Edits to an antibody Fv against a Peptostreptococcus porci HNH motif protein

The target was the HNH endonuclease signature motif containing protein from Peptostreptococcus porci.

Target sequence: MDNKTLQKLINWTREGKTYRCYQLNQWRGKNGIRNQALARDRYECQDCAKLGKYSKAVEVHHIKELKTHPHLFLNLDNVVCLCKECHNKRHDRDQRGGSKKIKKFENIERW

Starting Fv: VH: DVQLQESGPGLVKPSQSLSLTCTVTGYSITGISYWNWIRQFPGNELEWMGYIRSNGFTLYNPSLKSRISITRDTSKNQFFLQLNPVTTEDTATYYCARYDRKTSQLAYWGQGTLVTVSA VL: DIKMTQSPSLMSASPGEKVTMTCSASSSVNLSYWYQQKPRSSPKPWIYLTSNLASGVPARFSGSGSGTSYSLTISSMEAEDAATYYCQQSYSRPETFGAGTKLEIK

Backbone model:
């Protein structure tokens, strides 16, 4: 990742405009990280696979988040592919969207 | 340096069980990967049969689901194909292959073993 | 199951000719993979992720496409390129291959 792109990620995150980071061709493009990760993980949810189950992956989740590790945003080793359900369990996507506040997850703590 | 080698009987009678072994050298089958069986019919068409993952999870081609079993022996670094029962339609060259995460492709293939199903 | 249809099934080319073969998927597959197979040999990885050459593949080969339509191109035919080429999708299970394009040298 060049320094110009890194600075864009930092600035957009500071400005509350993280959606622009996900619109980069390096992320969403034909040869972007999202497509590479899905192919690498064979379009299979990796959390379901650990439980001996098959589910189609539709989300690409950052292991270390953009806010704290912008330099890892385009690093394939920093992403894992998940189905919708497993993605929601790892993160509250509604909190990132700012439309809903969720203070706790009962099912997260039951394991 | 990863090598895969198929072995097993080359001739099987109809209604019997086909059993093949894939011996893997240069990489542990418990490493993160997918260990696949693919077959090629006399007309050269290729069919993905299924895989076993490093954690033992299996996924099969639905066309074979009632007849196929893929298993492994991690102490011998081998994985196995069982197809039961077989018909003459199962005559094919059988390959084992390893998925490579960097290329997202079946990058390592064995040499293949011809299995003829004949009375 | 996603059906991969390759065209043509058989083709010939003289040395130096441009060769293009196609692979059509019955529904969108995002990315394609190609294998080269010569007689009495196992398939060899040739093109991955639609357009990347596998290790050792000559630069005269290229891959392109998206959605349901993909192609393999040889910019200038060489005798050693005579082989059967298979396309594959890995987007959906079961994984499926095309029936192959046999390429012969004139």
């Amino acid at each position: 990742m060049d320094n110009k792109t890194l600075q864009k990620l930092i600035n957009w995150t500071r400005e509350g405009k993280t959606y622009r980071c996900y619109q980069l061709n390096q992320w969403r493009g034909k040869n972007g990280i999202r497509n590479q990760a899905l192919a690498r993980d064979r379009y299979e949810c990796q959390d379901c696979a650990k439980l001996g189950k098959y589910s189609k992956a539709v989300e690409v989740h950052h292991i270390k988040e953009l806010k704290t590790h912008p330099h890892l945003f385009l690093n394939l080793d920093n992403v894992v592919c998940l189905c919708k359900e497993c993605h929601n369990k790892r993160h509250d996507r509604d909190q990132r969207g700012g439309s809903k506040k969720i203070k706790k997850f009962e099912n997260i703590e039951r394991w | 340096d990863v090598q895969l080698q198929e072995s097993g009987p080359g001739l099987v009678k109809p209604s019997q069980s086909l059993s093949l072994t894939c011996t893997v050298t240069g990489y542990s089958i418990t490493g993160i990967s997918y260990w696949n069986w693919i077959r090629q019919f006399p007309g050269n068409e290729l069919e993905w049969m299924g895989y076993i993952r490093s954690n033992g999870f299996t996924l099969y081609n639905p066309s074979l689901k009632s007849r196929i079993s893929i298993t492994r022996d991690t102490s011998k670094n081998q994985f196995f194909l069982q197809l039961n029962p077989v018909t003459t339609e199962d005559t094919a060259t059988y390959y084992c292959a390893r998925y490579d995460r960097k290329t997202s492709q079946l990058a390592y293939w064995g040499q293949g073993t011809l299995v003829t199903v004949s009375a | 199951d996603i059906k991969m249809t390759q065209s043509p099934s058989l083709m010939s080319a003289s040395p130096g000719e441009k060769v293009t073969m196609t692979c059509s998927a019955s529904s969108s597959v995002n990315l394609s993979y190609w294998y080269q197979q010569k007689p009495r040999s196992s398939p060899k990885p040739w093109i991955y992720l639609t357009s990347n050459l596998a290790s050792g593949v000559p630069a005269r080969f290229s891959g392109s496409g998206s959605g349901t339509s993909y192609s393999l191109t040889i910019s200038s035919m060489e005798a050693e390129d005579a082989a059967t080429y298979y396309c594959q999708q890995s987007y959906s299970r079961p994984e499926t291959f095309g029936a192959g394009t046999k390429l012969e040298i004139k």

None of these antibodies was made or assayed, and all structures and effects on binding are predictions.

The edit L:Y91F was predicted to be tolerated, with no clear change from the starting design (H: and L: mark the heavy and light chains, each numbered sequentially, and target residues have no prefix). Like the tyrosine, L:F91 lay against Y43 and K56 and hydrogen-bonded to K56 through its backbone, so the hydroxyl appeared dispensable. The starting design remained the baseline, the best design so far.

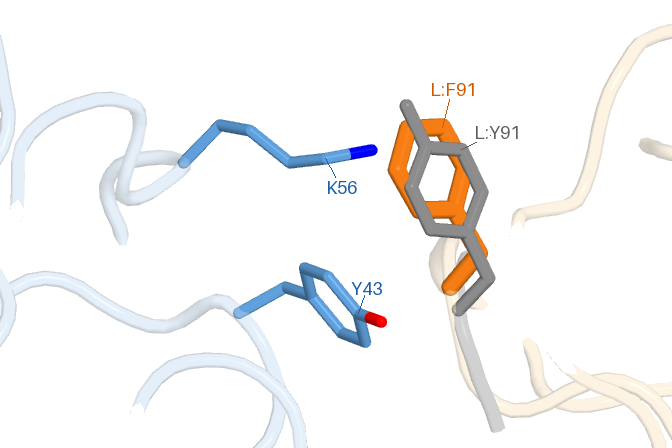
L:Y91F beside Y43 and K56, with the old side chain in gray, the new one in orange and target residues in blue. The close-ups each come from a single predicted structure, whose polar contacts are dashed; some don't hold up in repeat predictions, and the text doesn't count them.

H:Y34T, in CDR-H1, was computed to be neutral and was not kept. The tyrosine had rested against R42, whereas the threonine formed a hydrogen bond with it. R42 also gained a hydrogen bond from H:N36 and packing from H:Y51, while the bonds from H:R53 to Q46 and from H:Y99 to the R40 backbone were lost. These gains and losses may have roughly canceled.

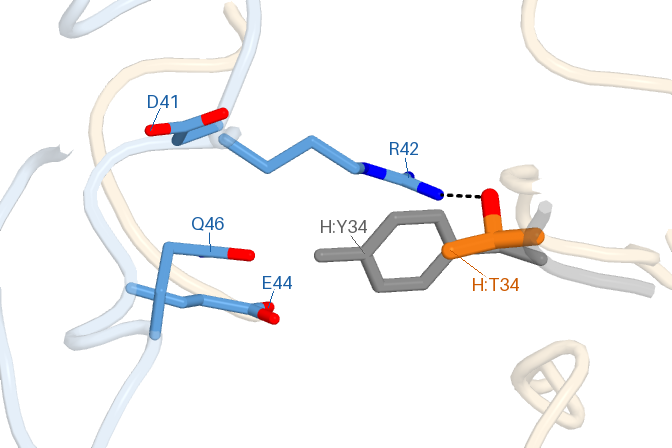
H:Y34T with target residues D41, R42, E44 and Q46.

In CDR-H2, H:N55D was computed to be favorable, and this mutant became the baseline. The asparagine had only grazed A49 and K50, and the aspartate made no consistent contact, so direct contacts did not explain the gain. A longer-range attraction between the new carboxylate and K50 was one possibility.

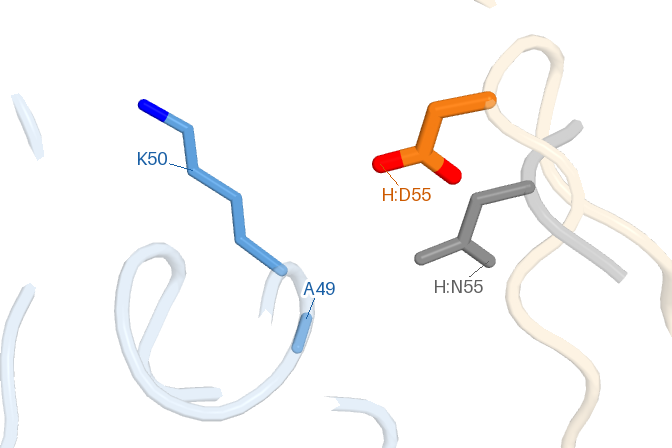
H:N55D with target residues A49 and K50.

The nearby edit H:F57L was predicted to be damaging and was discarded. In the baseline, the phenyl ring covered A49, G52 and K53, where a target helix gives way to a loop. Leucine leaned on K50 instead, and the backbone hydrogen bond from framework residue L:G65 to K30 disappeared. A branched aliphatic group probably matched the surface around G52 less well than the flat ring had.

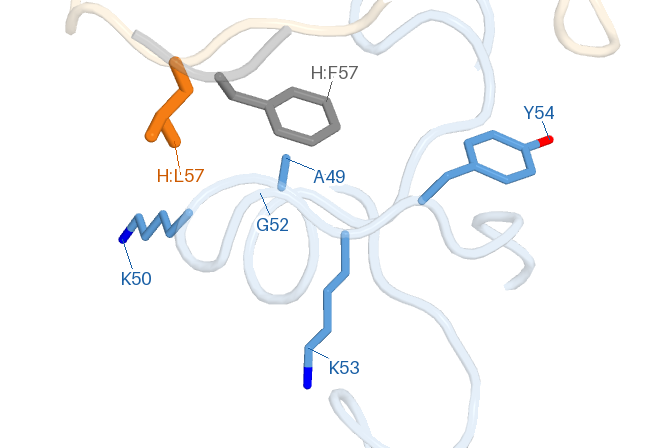
H:F57L with target residues A49, K50, G52, K53 and Y54.

The mutant H:R53Y + L:L49I + L:R93F was computed to be unfavorable, and the baseline stood. H:Y53 gave up the arginine's hydrogen bond to Q46 and found no stable partner. In CDR-L3, L:R93 had formed a salt bridge with E44, bonded to the R42 backbone and packed against R42 and Y54, whereas phenylalanine kept only the Y54 contact. The CDR-L2 edit traded a marginal contact with A39 for equally faint ones with K30 and N31, and H:S104 lost its bond to the R40 backbone. The missing polar interactions were a likely cause, though no single edit could be blamed.

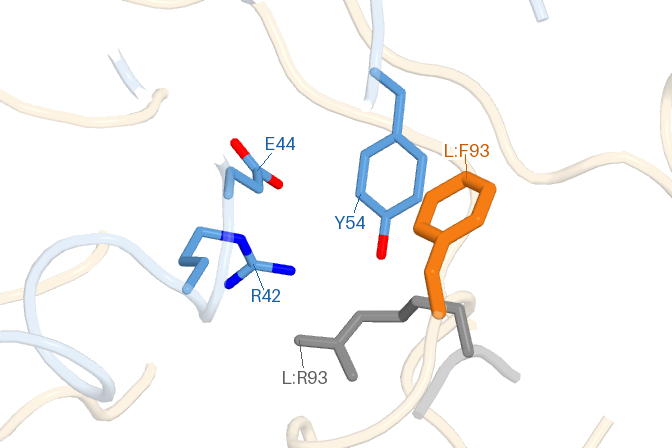
L:R93F with target residues R42, E44 and Y54.

H:F57D was predicted to be severely damaging and was not carried forward. The complex could not be modelled with confidence, so no new contacts could be assigned. The edit replaced the ring lying on A49, G52 and K53 with a short, charged group, which would be expected to cover less surface and be costly to bury.

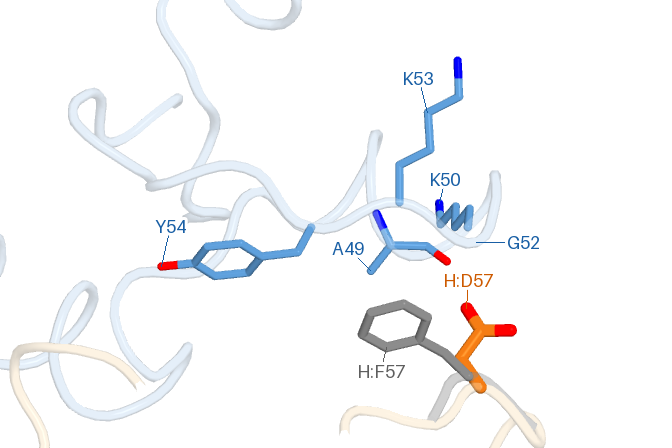
H:F57D laid onto the baseline pose, with target residues A49, K50, G52, K53 and Y54.

The combination H:Y51L + H:F57H + L:N30D was computed to be strongly unfavorable and was dropped. In CDR-H2, H:L51 still touched R42 but lost the tyrosine's packing and hydrogen bond with E44, and H:H57 retained only G52 from the patch under the phenylalanine. L:D30, in CDR-L1, preserved the hydrogen bond to Y43. Elsewhere, H:R53 exchanged its bond to Q46 for packing on A49, H:L59 came away from Y54, and L:Y91 no longer packed against K56. The losses clustered in CDR-H2, which suggested a poorer fit of that loop without separating the edits.

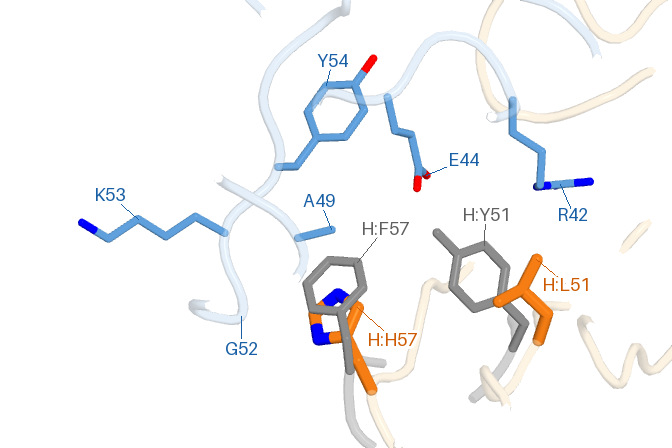
H:F57H and H:Y51L with target residues R42, E44, A49, G52, K53 and Y54.

H:L59K + H:R101Q + L:R93L was predicted to be highly damaging, leaving the baseline unchanged. H:K59 stayed against Y54, as the leucine had. In CDR-H3, H:Q101 bonded to the R40 backbone but lacked the arginine's packing on R40 and its salt bridge with D41. L:L93 touched only Y54, having lost R42 and the bridge to E44. New contacts from H:Y34 to E44 and H:N36 to R42 came alongside losses at Q46, A49 and K56. Both replaced arginines had sat close to target arginines, but relieving that repulsion apparently did not make up for the lost salt bridges and other contacts.

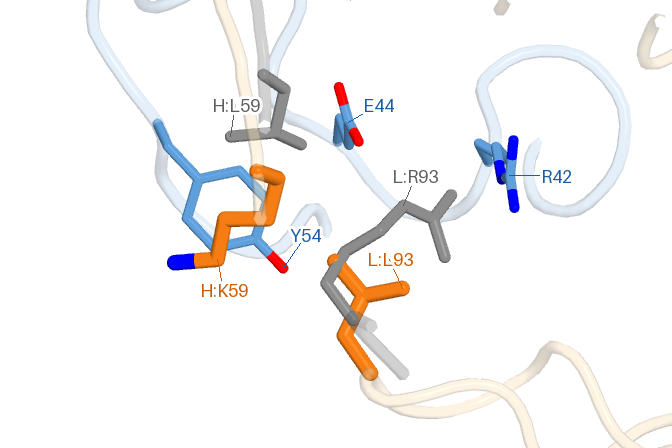
L:R93L and H:L59K with target residues R42, E44 and Y54.

On its own, H:R53L was computed to be strongly unfavorable, and it was rejected. The arginine had hydrogen-bonded to Q46, which a leucine side chain cannot do. No reliable binding geometry emerged for the mutant, so it remained unclear whether that bond alone accounted for so large an effect.

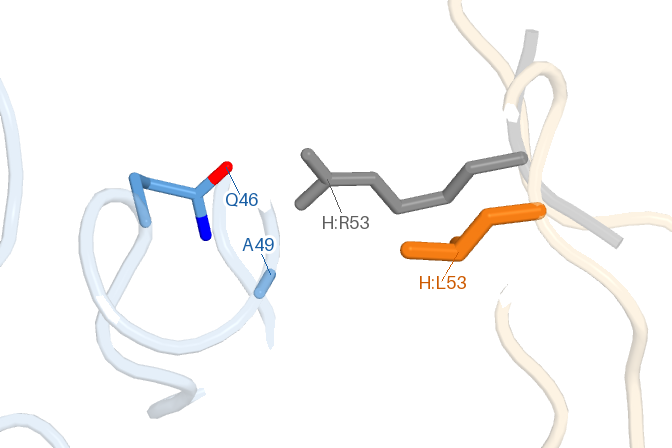
H:R53L with target residues Q46 and A49.

The CDR-H3 edit H:Y99F was predicted to be advantageous and joined H:N55D in the baseline. In the preceding baseline, the tyrosine had both packed against R42 and hydrogen-bonded to it. Phenylalanine lost the bond but lay against R40 as well as R42, while L:R93 ceased to pack on R42. A purely nonpolar ring may have suited the aliphatic stems of these arginines better than one whose hydroxyl had to shed water.

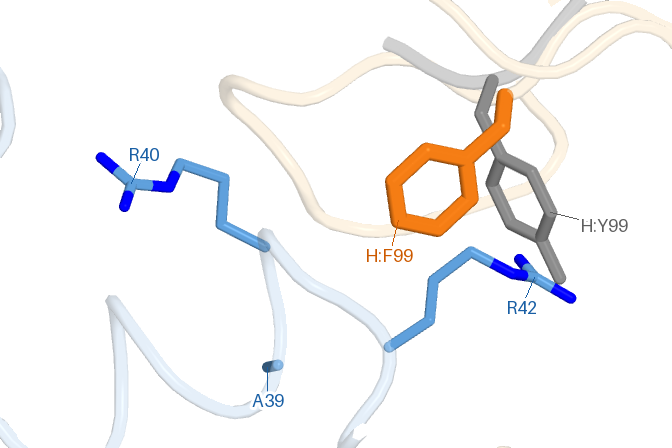
H:Y99F with target residues A39, R40 and R42.

L:L31I, in CDR-L1, was predicted to be tolerated but brought no clear benefit, and it was not adopted. Leucine and isoleucine each only brushed N35, A39 and Y43. Moving the branch point without adding bulk seemed to leave this part of the interface as loose as before.

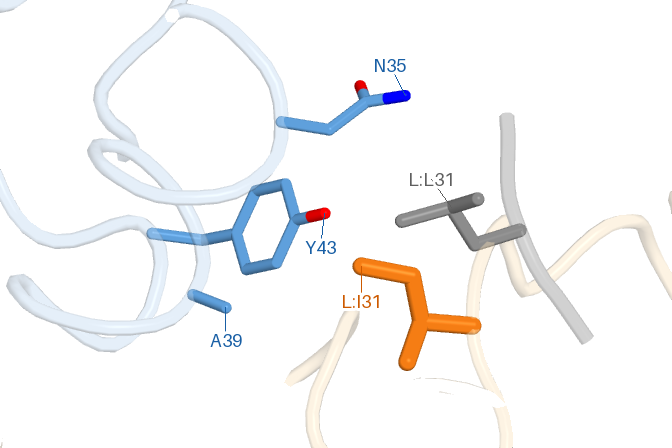
L:L31I with target residues N35, A39 and Y43.

The mutant H:F57Y + H:F99Y + H:S104A was computed to be unfavorable and was set aside. H:Y57 kept A49 and G52 but lost K53 and Y54, both of which the phenylalanine reached in this baseline. The restored H:Y99 packed against R42 and bonded to the backbone of A39 and R40. H:A104 still touched A39 but had no hydroxyl to offer the R40 backbone. Undoing the earlier gain at H:99 probably contributed, and the shares of the other edits were unresolved.

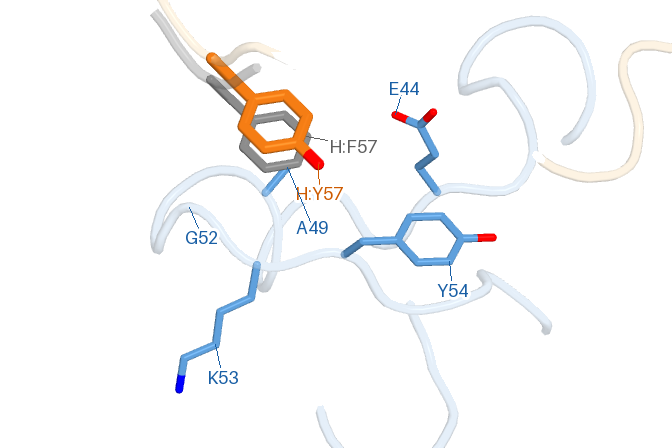
H:F57Y with target residues E44, A49, G52, K53 and Y54.

Together, H:Y51A + H:L59S + L:E95P were predicted to be damaging, and none was retained. The original residues had supplied packing on R42 and E44 with a hydrogen bond to E44 (H:Y51), packing on Y54 (H:L59) and a salt bridge with R42 (L:E95). Their smaller replacements scarcely reached the target. L:R93 also lost its bond to the R42 backbone and its bridge to E44, consistent with a general loosening around these two target residues.

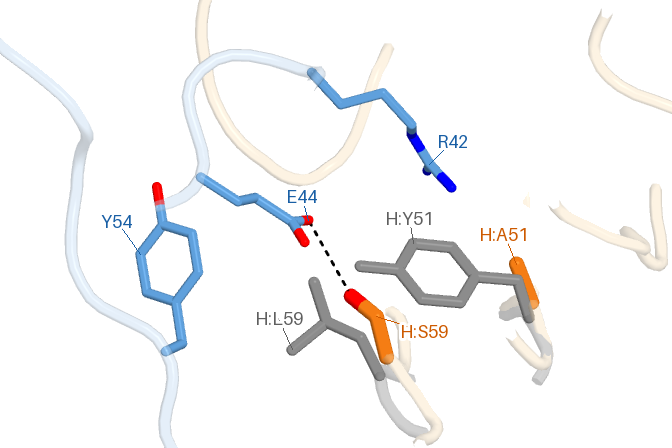
H:Y51A and H:L59S with target residues R42, E44 and Y54.

H:I32R + L:L31F + L:E95D was computed to be favorable, and all three edits entered the baseline. Neither residue at H:32, in CDR-H1, made lasting contact with the target. L:F31 settled against the helical residues N35 and A39, which the leucine had hardly reached, and L:D95 maintained the salt bridge with R42 on a shorter side chain. R42 gained a hydrogen bond from L:S90 and regained packing from L:R93, while L:Y91 lost its backbone bond to K56. Better filling beside the helix and a closer fit around R42 were both plausible reasons, but neither was isolated.

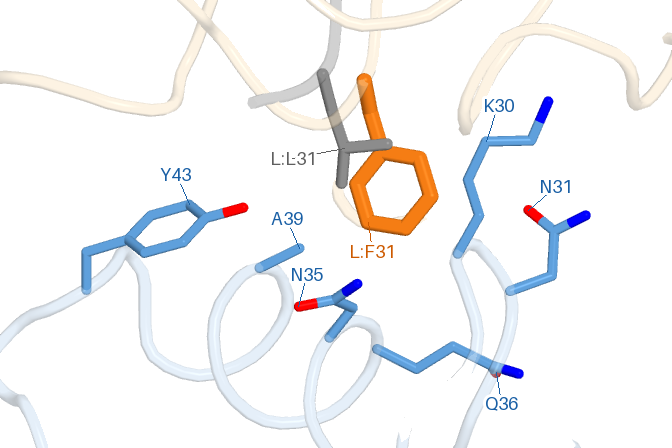
L:L31F with target residues K30, N31, N35, Q36, A39 and Y43.

Against this baseline, H:F57V was predicted to be damaging and was not kept. Valine contacted only G52, whereas the ring had also spanned A49, K53 and Y54. The hydrogen bonds from H:R53 to Q46 and from the L:G65 backbone to K30 were lost as well. As with leucine, hydrophobicity alone seemed insufficient without the breadth of the phenyl ring.

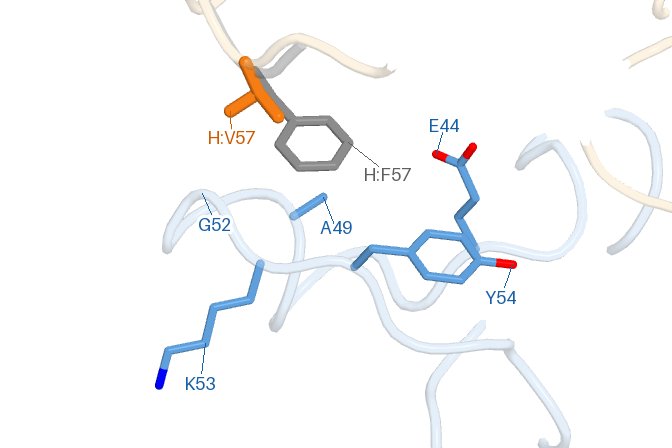
H:F57V with target residues E44, A49, G52, K53 and Y54.

The edits H:R32Q + H:R53Y + L:N30R were computed to be unfavorable, so the baseline held. H:32 still had no regular target contact, and H:Y53 again failed to replace the bond to Q46. L:R30 only skimmed Y43, to which the shorter asparagine had hydrogen-bonded. Either lost bond, or both, could have accounted for the result.

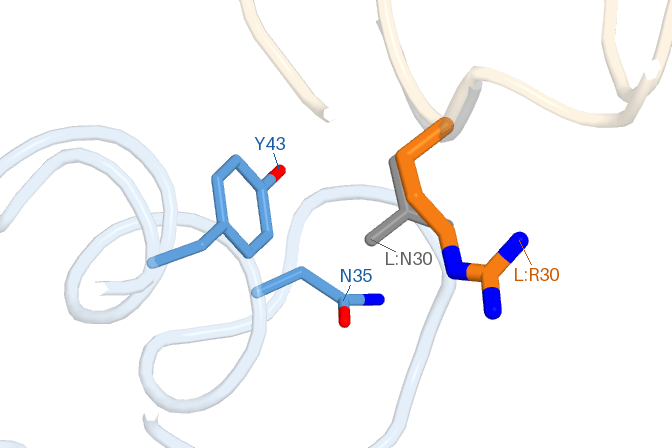
L:N30R with target residues N35 and Y43.

H:R53Y + H:S104Y + L:R93V was predicted to be severely damaging and was discarded. H:Y104 lost the serine's bond to the R40 backbone but hydrogen-bonded to Q36 and lay along Q36, A39 and R40. In addition, H:Y51 regained packing on E44, and L:Y91 its backbone bond to K56. However, H:Y53 lost Q46, and L:V93 rested on Y54 in place of the arginine's contacts with R42 and salt bridge with E44. The added packing apparently could not offset the removal of both arginines, although H:Y104 might have carried its own cost.

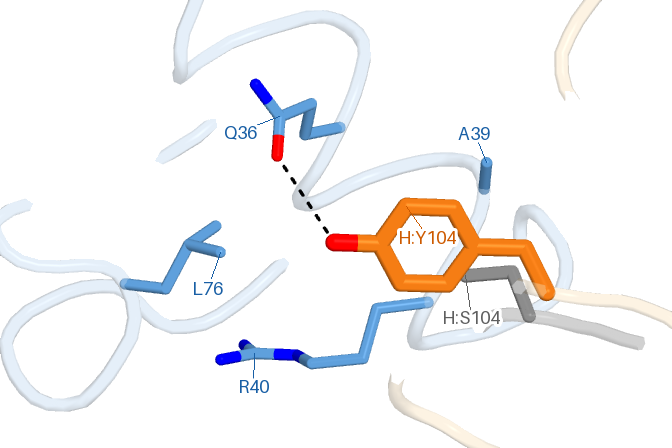
H:S104Y with target residues Q36, A39, R40 and L76.

The edit H:Y34R was computed to be unfavorable and was not adopted. The arginine kept the tyrosine's packing against R42 and added a salt bridge with E44. At the same time, L:S90 lost its hydrogen bond to R42, and L:R93 lost its bond to that residue's backbone. Because threonine had been tolerated here in the starting design, the likelier problem was a long, positive side chain disturbing the network around R42, rather than removal of the ring.

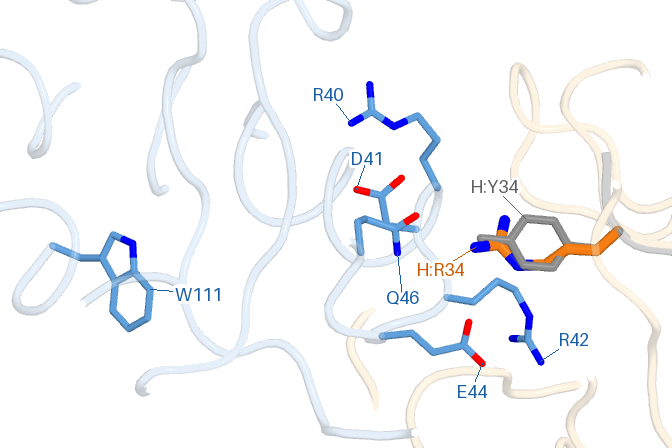
H:Y34R with target residues R40, D41, R42, E44, Q46 and W111.

The best design overall carried H:I32R + H:N55D + H:Y99F + L:L31F + L:E95D. It was computed to be far more favorable than the starting design, and its interface was modelled with confidence.

Final Fv: VH: DVQLQESGPGLVKPSQSLSLTCTVTGYSITGRSYWNWIRQFPGNELEWMGYIRSDGFTLYNPSLKSRISITRDTSKNQFFLQLNPVTTEDTATYYCARFDRKTSQLAYWGQGTLVTVSA VL: DIKMTQSPSLMSASPGEKVTMTCSASSSVNFSYWYQQKPRSSPKPWIYLTSNLASGVPARFSGSGSGTSYSLTISSMEAEDAATYYCQQSYSRPDTFGAGTKLEIK

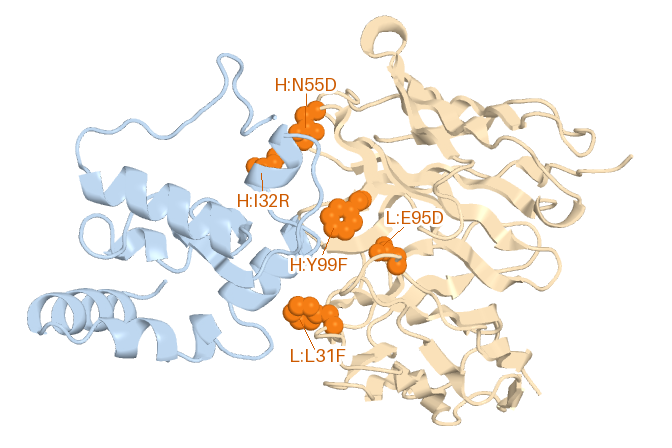
The whole final complex, with the target in pale blue, the Fv in pale orange and the side chains that differ from the start as orange spheres.

Overall, the predictions favored a binder that surrounded the target loop at R42 and E44 with aromatic packing and complementary polar groups. In the best design, H:Y34, H:Y51 and H:F99 lay against R42, the acidic L:D95 paired with its charge, and L:S90 hydrogen-bonded to it. E44 was held by the H:Y51 hydroxyl and L:R93, D41 by H:R101, and Y43 by L:N30 and a ring at L:91. Single edits gave the clearest support for phenylalanine at H:57 over A49 and G52 to Y54, arginine at H:53 facing Q46, phenylalanine over tyrosine at H:99, and aspartate at H:55 despite its lack of direct contact. The case for a ring at L:31 against N35 and A39, and for the residues at H:51, H:101, L:30, L:93 and L:95, rested on combined edits.

The predictions allowed threonine at H:34 and phenylalanine at L:91. They disfavored aliphatic or acidic residues at H:57, leucine at H:53, an added arginine at H:34, and combinations that removed the salt bridges to D41, R42 or E44, even where this relieved a close approach of like charges.